# Reading the interface of a ThiS minibinder

The target is the sulfur carrier protein ThiS from Thermodesulfobacteriota.

Target sequence: MQIIVNGREEVLEKSTDILAFLQSKKLEPDAVVVELNGLIIEKKRFSETLLNSRDQVEILRFVGGG

Starting minibinder sequence: SKQKAQRILNQLVDMVEAGKILTMAPKPMAIMVAKLKEYEGAEVEEVVEAIRGEPSFTDEDKDQVVRIVRILYLLAEHLANQ

Predicted structure:
Amino acid sequence: MQIIVNGREEVLEKSTDILAFLQSKKLEPDAVVVELNGLIIEKKRFSETLLNSRDQVEILRFVGGG
Amino acid sequence: SKQKAQRILNQLVDMVEAGKILTMAPKPMAIMVAKLKEYEGAEVEEVVEAIRGEPSFTDEDKDQVVRIVRILYLLAEHLANQ
């Protein structure tokens, strides 16, 4: 399936939640803000939020251990 | 409140300027920060139009800047409603 991340196409082999996606990119959940289809997704909901085909994801990264 | 969201947005902009939020190369980032400060209090679409009309951005930079501006506004609103 295909999603858009930060304006670029990403191909996912299988159903993936936001937490698993961040882990695949070596991104710390505590150091990012995730917007999914125009909505901010809180960290506590990453593992329960599945990514679907044609989802638009924006990831903002904090520096310095945030 | 709208005032609370603007205050949080100002804090986020300060963090971008200080390099605490990873955004983009220094030159387009500095221009983005300047636009956000110039348009303090404006709705997000007003800032987006100003960015798209900015001749010093490449088309690629415009798209990246617009995405970042939108998430900063959304995050500020989200945090203001906590």

Every structure and binding outcome here is computed rather than measured.

## The face of helix 4

In the starting binder, Leu75 rests against target Val33, while Glu60 makes no lasting target contact. What do Glu60Phe and Leu75Ala do together?

The variant is predicted to bind far worse than the template, meaning the best design so far. It has no reliable pose. Alanine may leave a hydrophobic gap, but the trial cannot separate the two mutations.

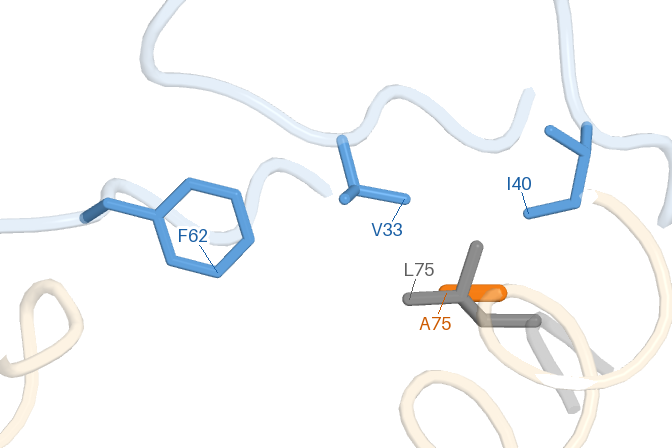
Leu75Ala near target Val33, Ile40 and Phe62, with the old side chain gray, the new one orange and target residues blue. Each close-up shows one of several predicted models, with close polar atoms joined by dashes; the discussion ignores those that don't recur across predictions.

Binder His78 lies against target Ile40 and Glu42. How does His78Met fare?

It scores below the template. Methionine only grazes Ile40, and new contacts from binder Thr23 and Gln64 apparently fail to compensate. The polar ring probably suits this partly charged patch better.

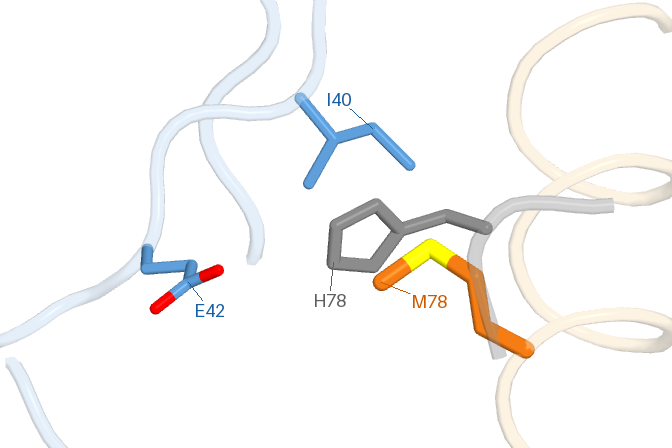
His78Met beside target Ile40 and Glu42.

Binder Arg67 packs against target Glu58 and forms a salt bridge with it. What follows from Arg67Leu?

The result is a far poorer predicted binder, with no dependable pose. Leucine cannot pair with a carboxylate, so a lost charge interaction is the likely cause.

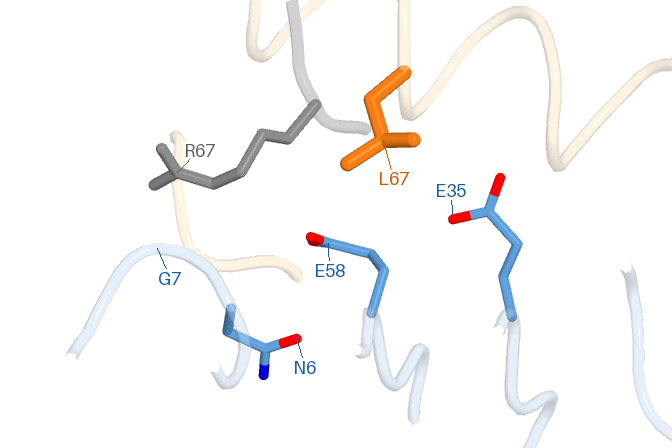
Arg67Leu with target Asn6, Gly7, Glu35 and Glu58.

What happens when His78Asp replaces the binder ring that meets target Ile40 and Glu42?

The design is predicted to bind far worse. Aspartate keeps no stable contact with the target, plausibly because it is short and repelled by Glu42.

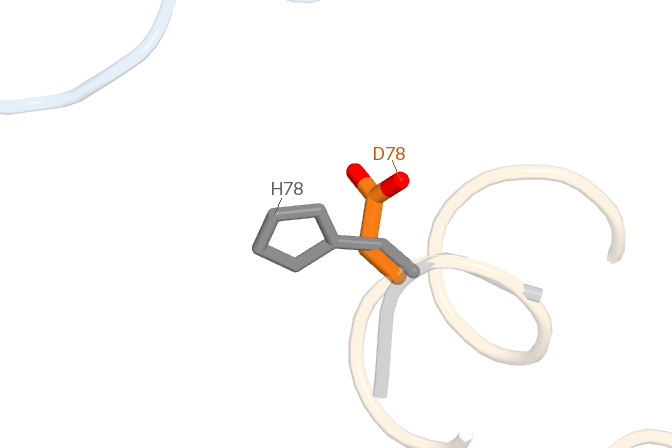
His78Asp, with the old binder laid onto the new pose.

Binder Ile71 sits against target Glu35, Glu58 and Leu60. How does Ile71Val compare?

It scores above the template and takes its place. Valine keeps the same partners, while binder Leu74 reaches target Gly38. Hydrogen bonds also appear from binder Arg67 to the target's Asn6 backbone and from binder His78 to target Glu42. The smaller side chain may let the helix settle more snugly.

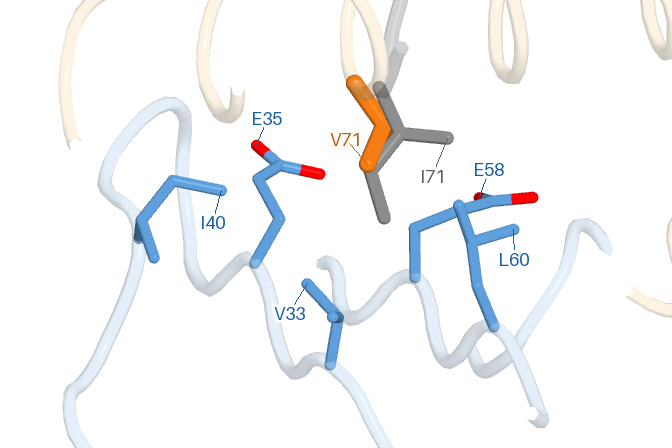
Ile71Val among target Val33, Glu35, Ile40, Glu58 and Leu60.

## Helix 4 and its flanking loops

Binder Phe57 occupies a loop and has no consistent target contact. What does Phe57Leu do?

It gives a better predicted binder and is carried forward. Leucine has no regular target partner either, though binder Ile68 now meets target Glu58. The effect may be indirect; the contacts do not settle why.

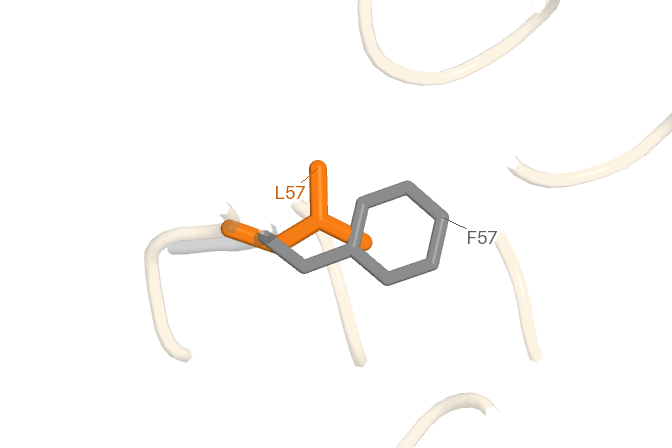
Phe57Leu, with no target residue near enough to draw.

Binder Val71 touches target Glu35, Glu58 and Leu60, and the binder's terminal Gln82 hydrogen-bonds to target Glu42. What comes of Val71Trp with Gln82Tyr?

The pair scores far below the template, and its placement on the target is uncertain. Tryptophan may be too bulky for a site that accommodates valine or isoleucine, although Gln82Tyr could also contribute.

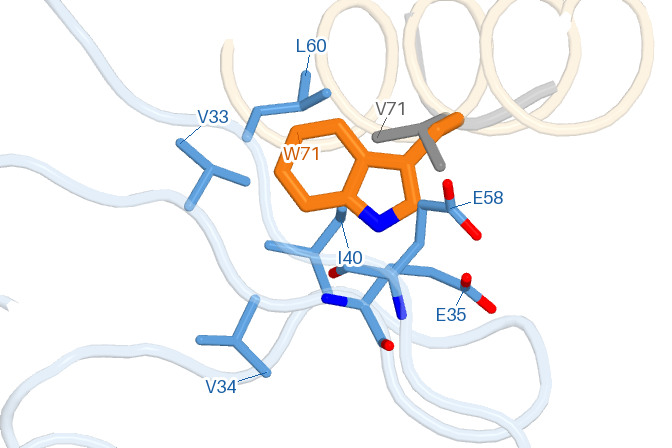
Val71Trp laid onto the earlier pose, near target residues including Glu35, Glu58 and Leu60.

Binder Arg67 now touches target Gly7 and hydrogen-bonds to the Asn6 backbone, besides pairing with Glu58. Where does Arg67Ser rank?

It is predicted to bind far worse. Serine scarcely reaches Glu58, and the hydrogen bond between binder His78 and target Glu42 disappears. Polarity alone seems no substitute for arginine's length and charge.

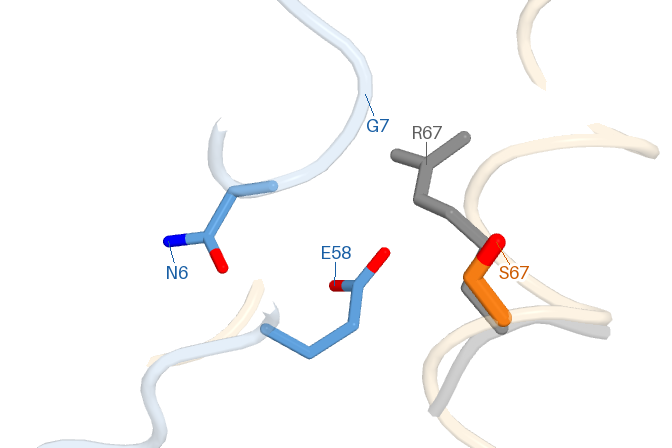
Arg67Ser facing target Asn6, Gly7 and Glu58.

## Around the target's last strand

Binder Lys20, in a loop, shares a backbone hydrogen bond with target Val63. What is the effect of Lys20Gln?

It scores about level with the template, which stays unchanged. Glutamine preserves the bond, as expected for an interaction that uses no side-chain atoms.

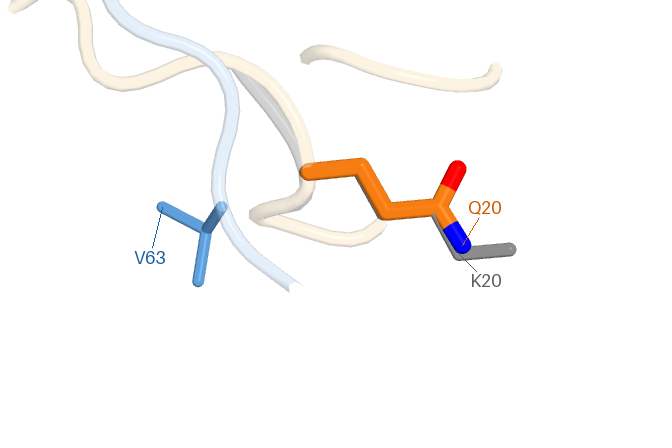
Lys20Gln next to target Val63.

How does the binder respond to Arg67Glu, which reverses the charge facing target Asn6, Gly7 and Glu58?

It becomes a far poorer predicted binder. The pose changes, with Glu67 lying against target Phe62 and Val63 and hydrogen-bonding to the latter's backbone. Repulsion from Glu58 probably disfavors the original arrangement.

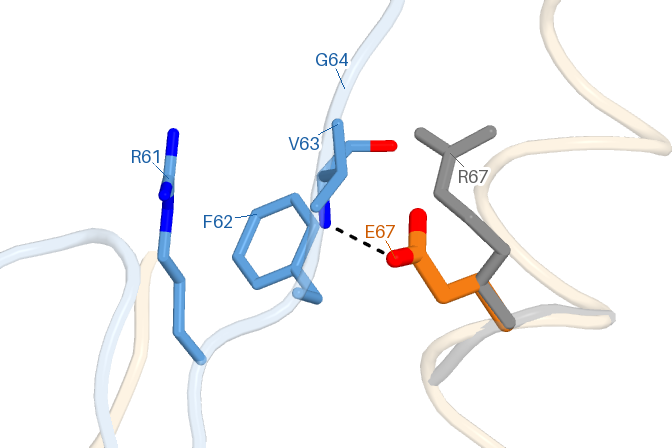
Arg67Glu near target Arg61, Phe62, Val63 and Gly64, with the old binder laid onto the new pose.

Binder Leu22 leans on target Arg61 and Val63 and shares a backbone hydrogen bond with Arg61. What does Leu22Glu change?

Predicted binding is about the same, and the template keeps leucine. Glutamate retains the backbone bond and Arg61 packing, adds a salt bridge to Arg61 and loses Val63. The gain and loss may roughly cancel.

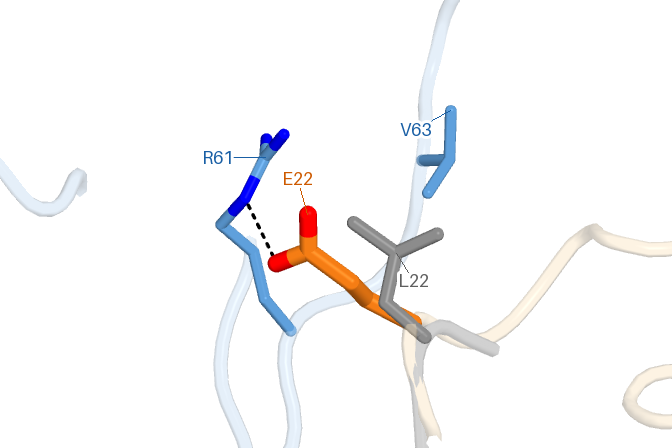
Leu22Glu alongside target Arg61 and Val63.

Binder Lys20 bonds to target Val63 through the backbone, while Ile68 on helix 4 touches target Glu58. How do Lys20Leu and Ile68Asn fare together?

This variant is predicted to bind far worse. The backbone bond survives, but Asn68 has no persistent target contact. Binder Ile21 loses target Leu60, and binder Leu22 shifts its packing from target Arg61 and Val63 to Leu60. Disturbed loop packing may be responsible, and either mutation could cause it.

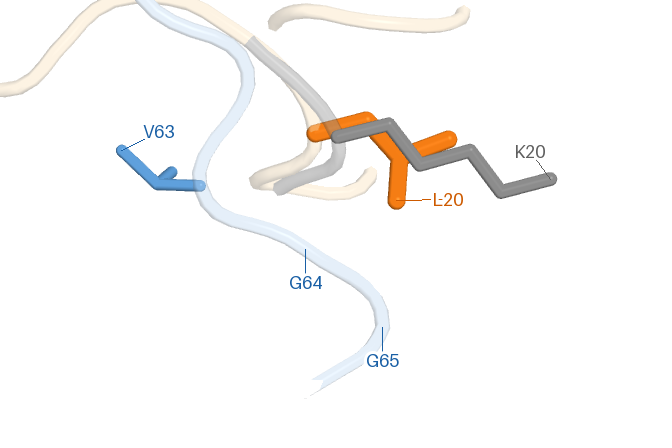
Lys20Leu near target Val63, Gly64 and Gly65.

Binder Met15, on helix 1, contacts target Phe62, next to the backbone link between binder Lys20 and target Val63. What about Met15Ile with Lys20Tyr?

The combination scores below the template. Both positions keep their partners, but binder Leu22 loses its backbone bond to target Arg61, and binder Ile21 leaves target Leu60. One or both mutations may nudge the loop out of alignment.

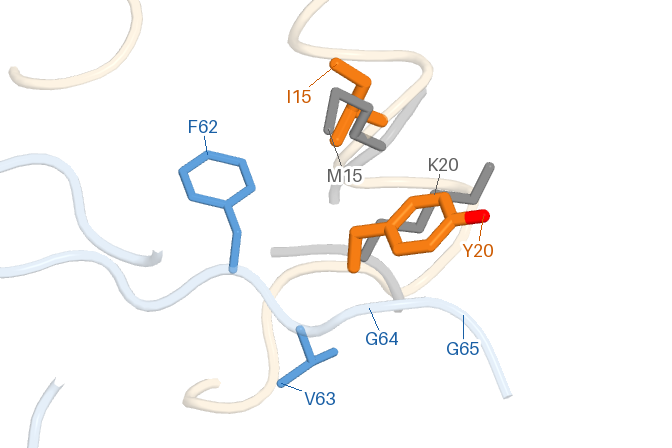
Met15Ile and Lys20Tyr with target Phe62, Val63, Gly64 and Gly65.

Lys20Met removes the charge from the binder residue whose backbone pairs with target Val63. How does this trial turn out?

The variant is a comparable predicted binder and is not adopted. The backbone bond persists, suggesting that lysine's charge contributes little.

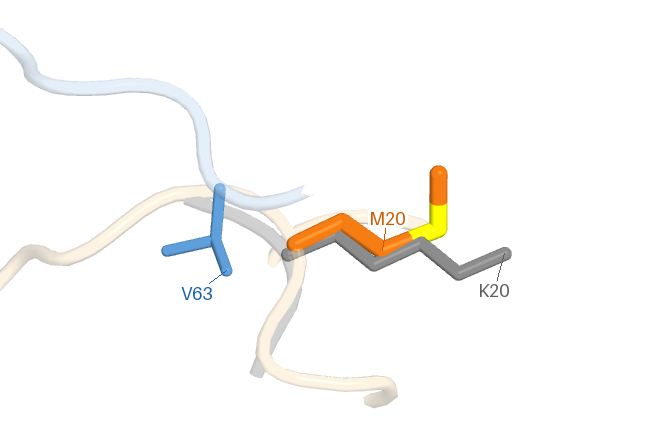
Lys20Met beside target Val63.

Binder loop residue Thr23 has no regular target partner, whereas binder Ile68 meets target Glu58. What results from Thr23Gly with Ile68Thr?

The design is predicted to bind better and becomes the template. Gly23 still lacks a stable contact, and Thr68 just brushes target Leu60. These contacts do not explain the gain, and neither mutation can be credited alone.

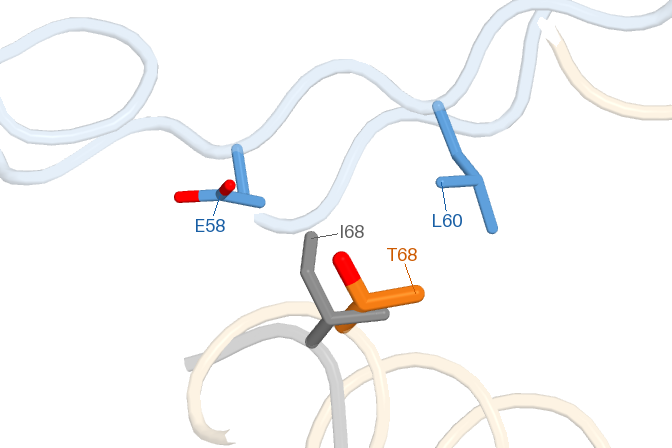
Ile68Thr near target Glu58 and Leu60.

Where does Lys20Arg stand, keeping a positive charge at the binder's backbone link to target Val63?

It scores roughly even with the template, so lysine stays. Arginine makes the same bond, again suggesting that the main chain does the work.

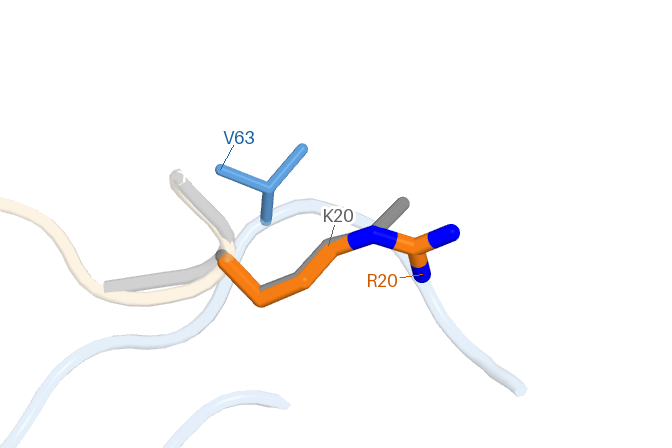
Lys20Arg next to target Val63.

Binder Leu72, on helix 4, makes only glancing contact with target Leu60. What does Leu72Trp bring?

It yields a far poorer predicted binder. Tryptophan reaches target Phe62, but its bulk may disturb the fit where binder Met15 and Ile21 already meet that ring.

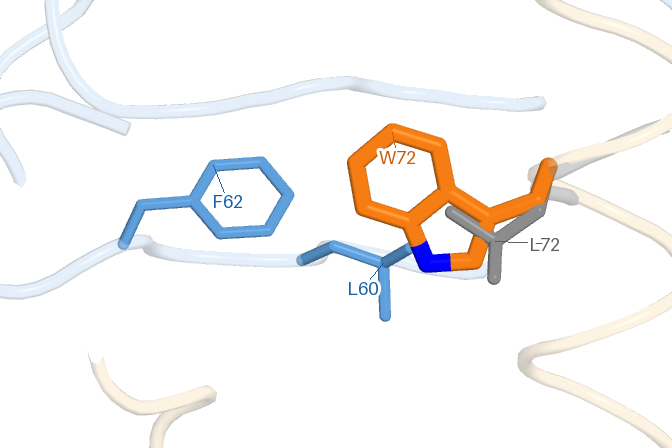
Leu72Trp with target Leu60 and Phe62.

## The whole interface

The best design carries Thr23Gly, Phe57Leu, Ile68Thr and Ile71Val. It is predicted to bind far better than the start, with a confidently modelled interface.

Final sequence: SKQKAQRILNQLVDMVEAGKILGMAPKPMAIMVAKLKEYEGAEVEEVVEAIRGEPSLTDEDKDQVVRTVRVLYLLAEHLANQ

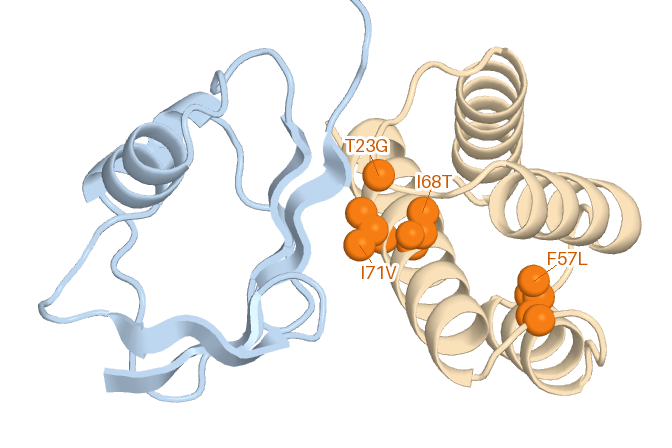
The final complex, with the target pale blue, the binder pale orange and side chains that differ from the start as orange spheres.

The predictions favor a binder that holds ThiS with both a loop and a helix. In the loop, binder positions 20 and 22 pair through their backbones with target Val63 and Arg61, while hydrophobic binder Ile21 and nearby Met15 cover target Phe62. Position 20 accepts lysine, glutamine, methionine or arginine, and position 22 accepts leucine or glutamate.

On helix 4, the preference is for long, positive Arg67 opposite target Glu58, with compact Val71 a turn away. Binder Leu74 and Leu75 provide hydrophobic packing around target Ile40 and Val33, and the polar side chains of binder His78 and Gln82 hydrogen-bond to target Glu42.

The predictions disfavor leucine, serine or glutamate at binder position 67, methionine and especially aspartate at 78, and tryptophan at 72. Tryptophan at 71, alanine at 75 and asparagine at 68 are also suspect, though each appears only alongside another mutation.